Q: The target is an Lrp/AsnC family transcriptional regulator from Gammaproteobacteria: MGDVSLVNPELTGNKLTLLVSVEMERDRKDLYDAFKRVISQAAEVRHCYQITGNYDFMMVVTVPDIQAYESFVDRVLHTEANIRKFQTSVSLRTVKSSTEIPLSQ

The starting nanobody, numbered sequentially like the target, is: QVQLQESGGGLVQPGGSLRLSCAASGDTLTLIFRGWYRQSPGKQRELVATININGATQHVYSVKGRFTISRENAKNAWYLQMNSLKPEDTGVYYCHAYSQYGRASWGQGTQVTVSS

Predicted starting complex, target first:
């Protein structure tokens, strides 16, 4: 079980982890590729997967606070014309979190 | 859609206390963040405190130890207890809610004035 320390020096409390599901409107490779490039450059996005099912992408977003999340949403999601809808779930508790290279030497 | 209504503002002397209330109606089950912002004369609206769906809170450091955000889920309500009020806390206080679909809702604002 992990504990997340405060990283925003102006606010109390812990940073936020959000899981965001995204459904695209048009099934066009060029539009998917453009979105992937935007996501790749967004520092807030820790992970993003293109997935099967009713959503096209699932991403993990980490931000210091709600204002940072609103800014991310406005910059990345609300400006994306090919998004039909998205849904945010707030991480309530980290049950397990592993680093990419736990035995780095 | 979510509608928000603030109450509890007023005039108070320095060192005094006020409790602001926000009542929410409509599709309140979609809300993932609830909070309070304030706008002082001549300044931009700023975050004061938030509480997320799991009950975790954040406060701006200028109010740490003096203001406490809380919620009452059964009433679709959240509160800002403001203690040890200072003149710089004067402003219009707005309740704020943010949905899982990326939409913000705002109340109309309630005036808080801290003056001798």
């Amino acid at each position: 079980m992990g504990d997340v320390s405060l990283v925003n020096p102006e606010l109390t409390g812990n940073k936020l982890t959000l899981l965001v599901s995204v459904e695209m409107e048009r099934d066009r490779k060029d539009l998917y590729d453009a979105f992937k490039r935007v996501i790749s450059q967004a520092a807030e996005v820790r992970h993003c997967y293109q997935i099967t099912g009713n959503y096209d992408f699932m991403m993990v977003v980490t931000v210091p606070d709600i204002q940072a999340y609103e800014s991310f949403v406005d910059r990345v999601l609300h400006t994306e014309a090919n998004i039909r809808k998205f849904q945010t779930s707030v991480s309530l508790r980290t049950v397990k979190s592993s680093t990419e290279i736990p035995l780095s030497q | 859609q979510v509608q928000l209504q603030e109450s509890g503002g007023g005039l108070v002397q320095p060192g005094g206390s006020l409790r602001l209330s926000c009542a929410a109606s409509g599709d309140t089950l979609t809300l993932i963040f609830r909070g309070w912002y304030r706008q002082s004369p001549g300044k931009q609206r700023e975050l004061v405190a938030t509480i997320n769906i799991n009950g975790a809170t954040q406060h701006v450091y200028s109010v740490k130890g003096r203001f406490t955000i809380s919620r009452e889920n059964a009433k679709n309500a959240w509160y800002l207890q403001m203690n040890s009020l200072k003149p710089e806390d004067t402003g219009v206080y707005y309740c704020h809610a943010y949905s899982q679909y990326g939409r913000a809702s705002w109340g109309q604002g309630t005036q808080v004035t801290v003056s001798s």

A: All structures and binding effects here come from computation, not measurement.

Q: Is N52D, in the binder's CDR2, predicted to be good or bad for binding?

A: Bad. N52 only grazes the target's L16 and V90. Aspartate keeps just the faint contact with V90, and the binder's framework Y37 loses its packing on the target's Q67. A negative charge probably sits poorly beside these greasy side chains.

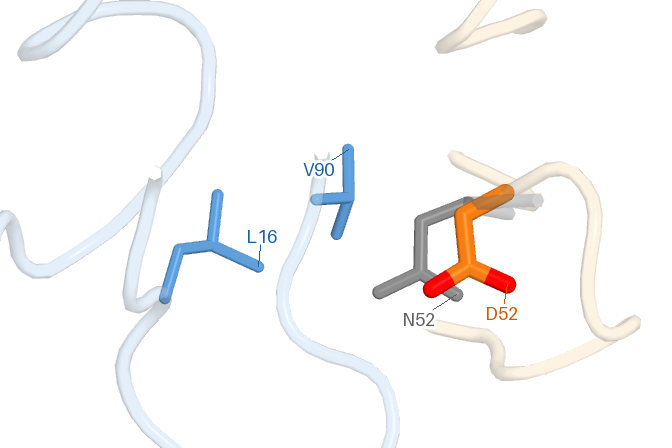
N52D beside the target's L16 and V90, with the old side chain gray, the new one orange and target residues blue. In every panel, a dashed line is a polar contact in that particular model; the description keeps to bonds found in a majority of the models.

Q: Is the F33V variant, altered in CDR1, expected to outperform the starting design?

A: No, it underperforms. The phenylalanine ring spans the target's L16, L18, I66 and V90, a hydrophobic patch where strands meet a helix. Valine reaches only I66, so it seems too small, even though the binder's Q58 gains a contact with the target's G13.

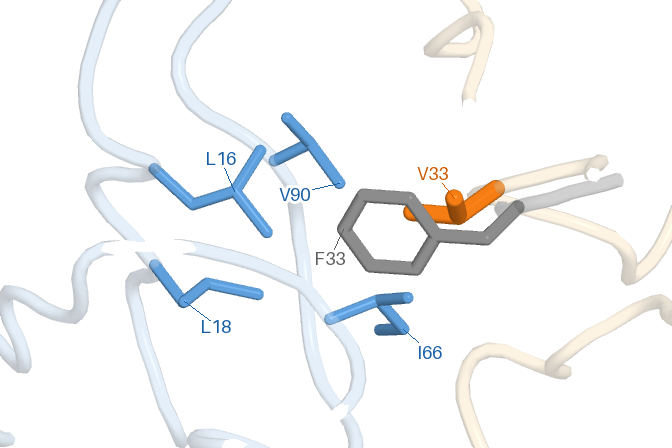
F33V with the target's L16, L18, I66 and V90.

Q: Would you label Y98N, in CDR3, a predicted gain, loss or neutral change?

A: A large loss. Y98 lies against I66, Y69 and E70 on the target's helix, and with asparagine there is no reliable placement of the binder. A small polar side chain presumably cannot replace that broad aromatic surface.

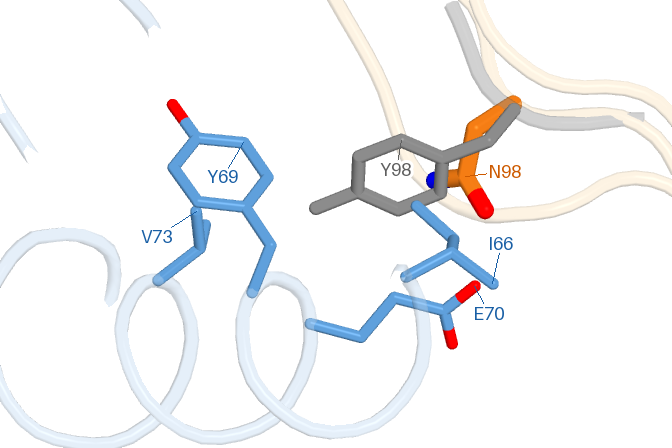
Y98N laid onto the earlier design's pose, with the target's I66, Y69, E70 and V73.

Q: What is the computed net effect of I32T in CDR1 together with Y98R?

A: A large net loss, with no dependable model of the complex. I32 normally packs on the target's strand residues T88 and V90. Threonine offers less hydrophobic surface there, while arginine replaces the ring at 98 with a flexible, charged chain. Either could be responsible.

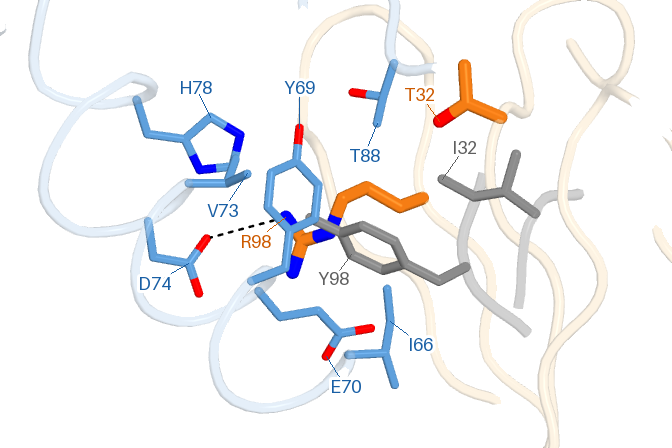
Y98R and I32T with the target's I66, Y69, E70, V73 and T88.

Q: Do the predictions make Y98D with G102S, both in CDR3, good or bad for binding?

A: Very bad, and the binding position becomes uncertain. Aspartate removes the ring and could put a negative charge near the target's E70. Serine adds a side chain where the G102 backbone hydrogen-bonds to the target's H78. Their effects cannot be separated.

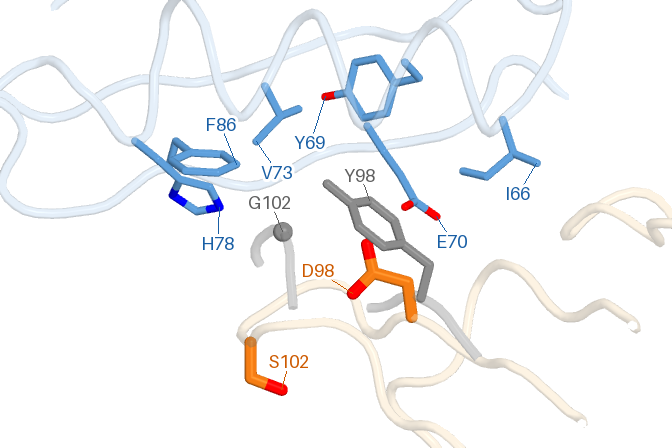
Y98D and G102S laid onto the earlier design's pose, with the target's Y69, E70, H78 and F86.

Q: Does Q58W, in CDR2, outperform the best design so far in modelled binding?

A: No, it underperforms. Q58 hydrogen-bonds to the target's backbone at T12, N14 and P64 and packs on T12 and D65, whereas tryptophan makes no lasting contact. The binder shifts, and its Y37, L47 and H59 lose contacts with the target's Q67, L11 and T12, respectively. A slender amide apparently suits this exposed backbone better than a bulky ring.

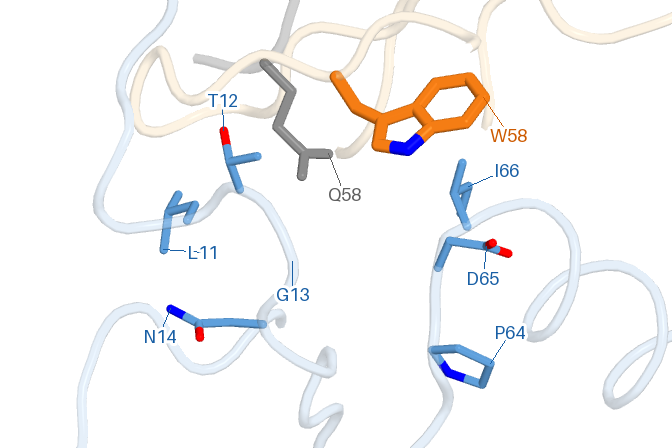
Q58W with the target's T12, N14, P64 and D65.

Q: Is Q58T with Q100H, in CDR3, a predicted gain, a loss or neutral?

A: A large loss, leaving no trustworthy arrangement of the pair. Threonine may be too short for the hydrogen bonds of Q58. Q100 packs on and hydrogen-bonds to the target's Q87 while pairing backbones with T88, and histidine could disturb that. Neither mutation can be singled out.

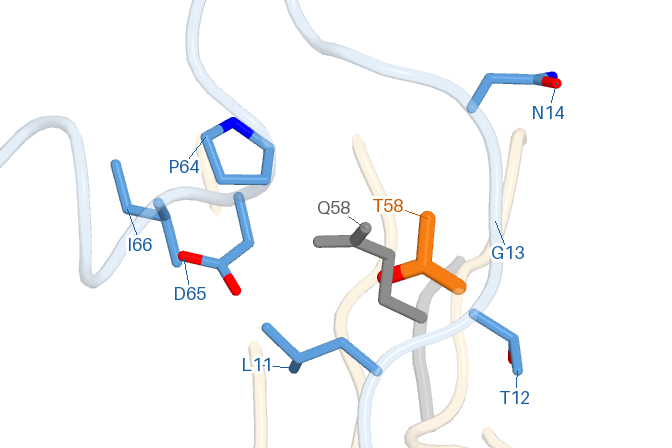
Q58T with the target's T12, N14, P64 and D65.

Q: What net effect is expected from F33E with Y98W?

A: A large net loss, and the binder cannot be placed with confidence. Glutamate brings a charge to the hydrophobic patch around the target's L18 and I66, a likely cost. Tryptophan keeps 98 aromatic, but this pairing cannot show whether the larger ring fits by itself.

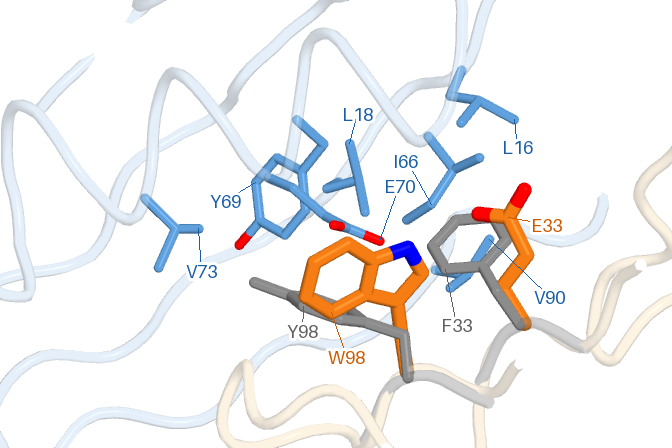
Y98W and F33E laid onto the earlier design's pose, with the target's L16, L18, I66, Y69, E70 and V90.

Q: Good or bad for predicted binding: F33I with G102L?

A: Very bad, with no settled binding position. Isoleucine is hydrophobic but, like valine, lacks the reach of the ring across the target's patch. Leucine may crowd the backbone contact between the binder's 102 and the target's H78. Either or both could matter.

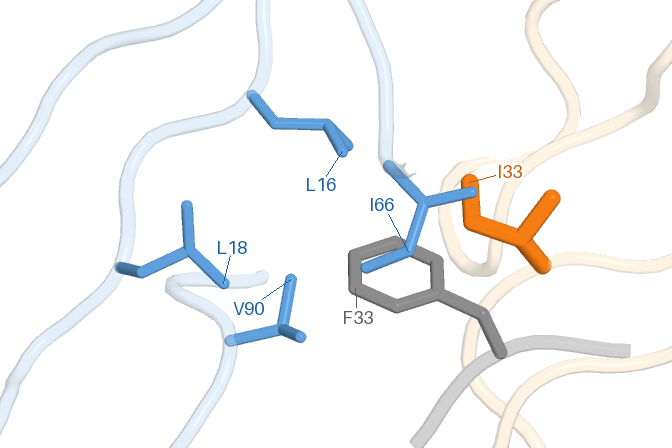
F33I with the target's L16, L18, I66 and V90.

Q: Is I32M with N52Y computed to outperform the best design so far?

A: No, they perform alike. Methionine keeps the packing on the target's T88 and V90, and tyrosine reaches its L11 and L16. The binder moves, so that its Y37 hydrogen-bonds to the target's E70 and its L47 trades L11 for D65 and I66. The binder's Q58 packing and H59 backbone pairing with the target's T12 are lost. These changes seem to cancel.

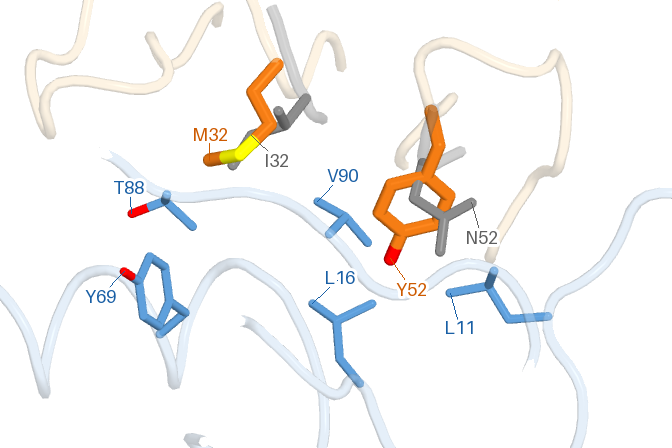
I32M and N52Y with the target's L11, L16, T88 and V90.

Q: How would you label the prediction for I32Y with Y101N in CDR3: gain, loss or neutral?

A: A large loss, with no credible docked structure. Tyrosine may be too bulky where I32 meets the target's T88 and V90, and asparagine removes the ring that rests on the target's Q87. The variant does not tell these possibilities apart.

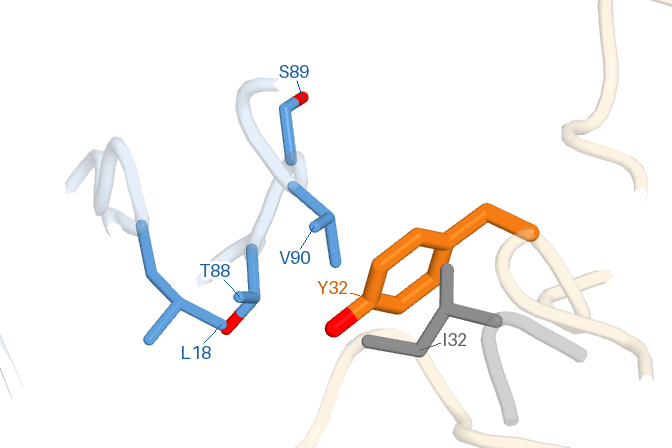
I32Y with the target's L18, T88, S89 and V90.

Q: What is the modelled net effect of F33W with N52T?

A: A net gain, making this the best design so far. Tryptophan keeps the target's L18, I66 and V90, gives up L16, and adds packing on Y69 and a hydrogen bond to E70. Its ring NH offers a donor that phenylalanine lacks. T52 has no consistent contact, and the binder's L47 and Q58 lose some hold on the target's L11, T12 and P64. The contacts point to tryptophan, but the mutations are not tested separately.

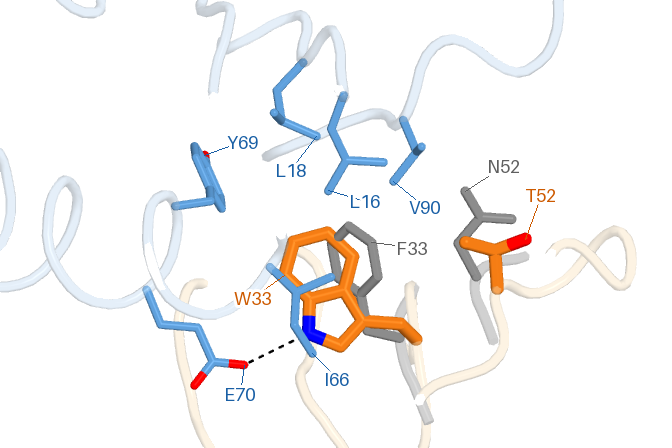
F33W and N52T with the target's L16, L18, I66, Y69, E70 and V90.

Q: On that new design, is I32L with T57I in CDR2 expected to be good or bad?

A: Good, and both are carried forward. Leucine packs on the target's T88 and V90 as isoleucine does, and position 57 makes no regular contact before or after. The binder settles differently, but the contacts do not explain the improvement or assign it to either mutation.

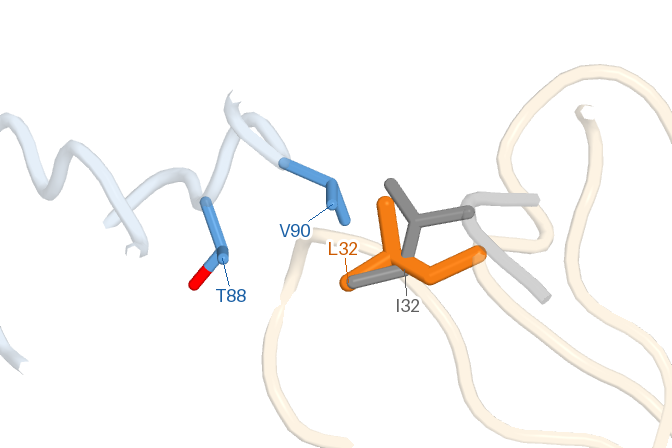
I32L with the target's T88 and V90.

Q: Does L32F with Q100R outperform the best design so far in predicted binding?

A: No, it underperforms badly, and its placement is unreliable. Phenylalanine again puts a ring where aliphatic side chains fit against the target's T88 and V90. Arginine may upset the way Q100 packs on the target's Q87 and pairs backbones with T88. The cause could be either.

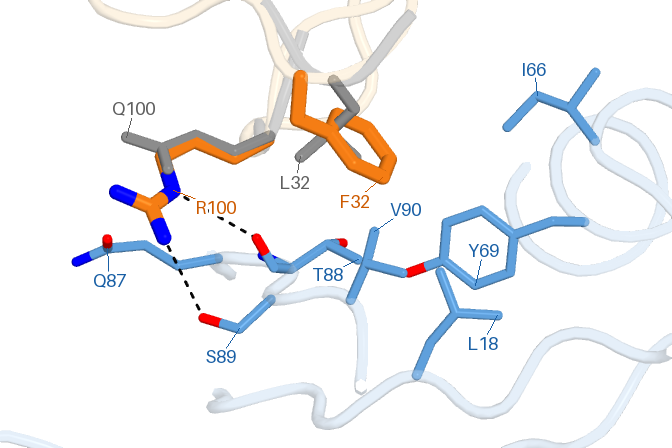
Q100R and L32F with the target's Q87, T88, S89 and V90.

Q: Is T52I a computed gain, a loss or neutral?

A: A gain, and it becomes the best design so far. Threonine has no stable contact, while isoleucine packs on the target's L16 and I66. The binder shifts, bringing its L47 onto the target's I66 and its I53 and N54 onto V90. Replacing a hydroxyl with hydrocarbon probably fills out the hydrophobic patch, including the L16 that W33 leaves uncovered.

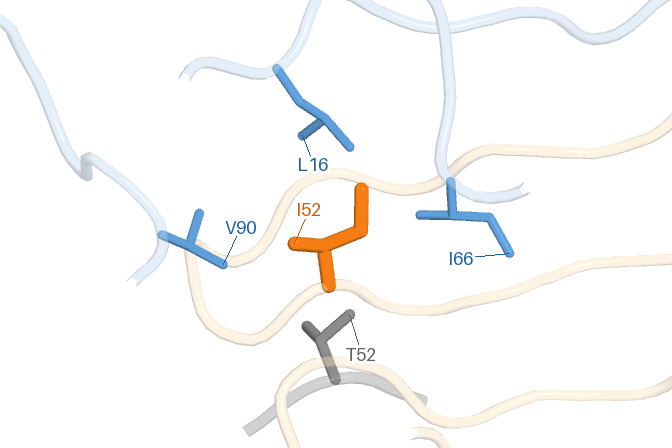
T52I with the target's L16, I66 and V90.

Q: What net effect is predicted for L32R with G102K?

A: A large net loss, with no convincing complex. Arginine puts a charge where leucine meets the target's T88 and V90, and lysine adds a long charged chain at the backbone contact with the target's H78. Both are plausible costs, and neither is isolated.

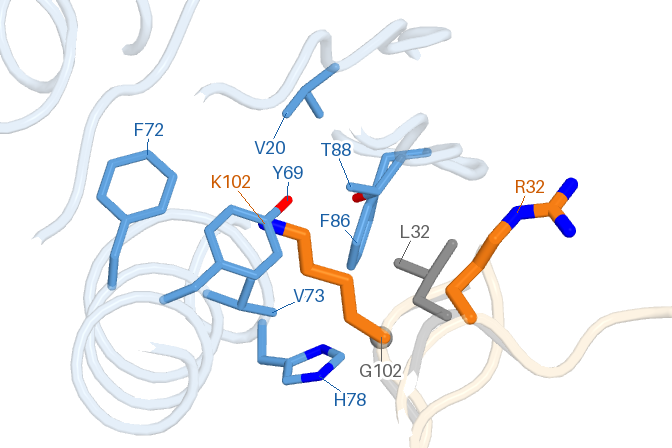
L32R and G102K laid onto the earlier design's pose, with the target's Y69, H78, F86 and T88.

Q: Is I52D with I53D, both in CDR2, good or bad for modelled binding?

A: Very bad. I52 packs on the target's L16 and I66, and I53 on V90, but neither aspartate holds a contact. The binder's N54 also leaves V90. Its W33 picks up the target's L16 and its Q100 gains a hydrogen bond to T88, without making up the difference. As with N52D, negative charge appears ill suited to this surface.

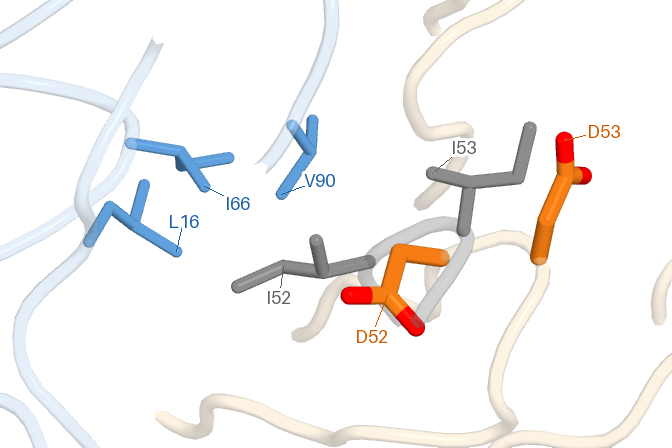
I52D and I53D with the target's L16, I66 and V90.

Q: Is N54P, in CDR2, expected to outperform the best design so far?

A: No, it underperforms. N54 rests on the target's V90 and L92, and proline keeps neither contact. The binder shifts, and its Q58 loses a hydrogen bond to the backbone of the target's I66. Proline's rigidity may reshape the loop.

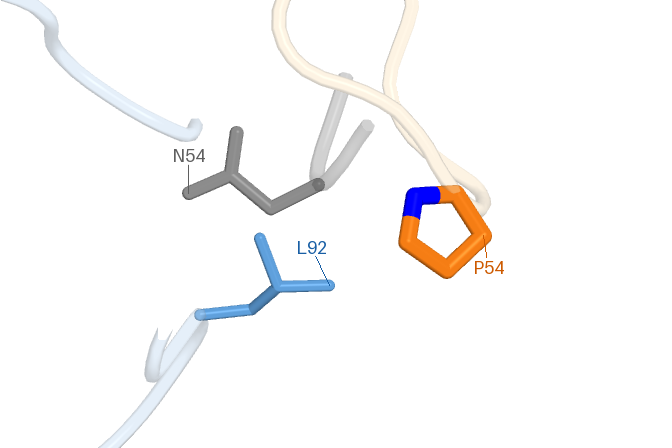
N54P with the target's L92, the old binder laid onto the new pose.

Q: Would you label H59L, in CDR2, a predicted gain, loss or neutral change?

A: Neutral, so it is not kept. H59 by now only brushes the target's E10 and L11. With leucine, the binder's backbone hydrogen-bonds to the target's T12, as in the starting design, yet that brings no clear benefit.

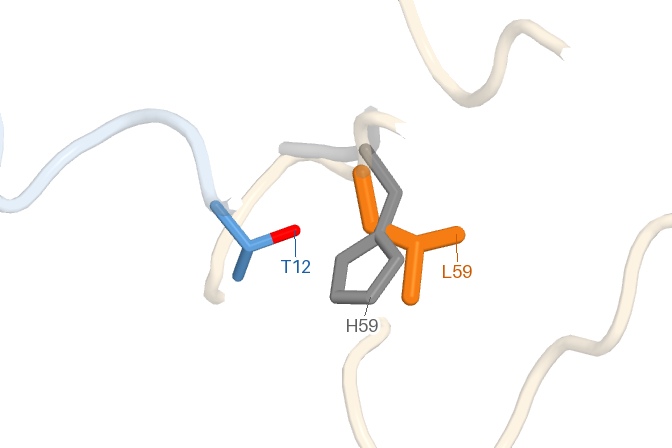
H59L with the target's T12.

Q: Which design is best overall?

A: The one carrying I32L, F33W, N52I and T57I. It is predicted to bind far better than the start, with a confidently modelled interface: QVQLQESGGGLVQPGGSLRLSCAASGDTLTLLWRGWYRQSPGKQRELVATIIINGAIQHVYSVKGRFTISRENAKNAWYLQMNSLKPEDTGVYYCHAYSQYGRASWGQGTQVTVSS

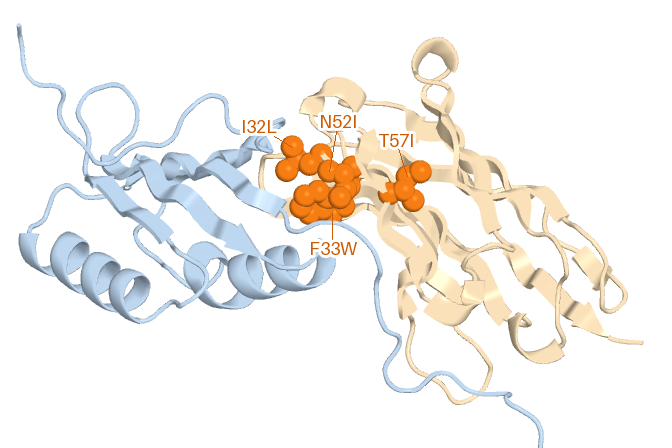
The whole final complex, with the target pale blue, the binder pale orange and side chains that differ from the start as orange spheres.

Q: What does this target want from a binder?

A: The predictions favor covering its hydrophobic patch of L16, L18, I66 and V90 and the adjoining helix at Y69 and E70. That means a large aromatic at binder position 33, where tryptophan can also hydrogen-bond to the target's E70, and tyrosine at 98 against the helix. Medium aliphatic side chains suit the binder's 32, 52 and 53, with isoleucine at 52 the clearest single improvement.

Around the edge, they favor keeping the binder's N54 by the target's V90 and L92, and its Q58 for hydrogen bonding to target backbone. The binder's Q100, Y101 and G102, which meet the target's Q87, T88 and H78, also look worth keeping, though they change only in paired mutations.

They disfavor shrinking 33 or 98, aspartate at 52, proline at 54 and tryptophan at 58. Less certainly, since the evidence comes from pairs, they argue against rings at 32 and charges at 32, 33, 53 or 98.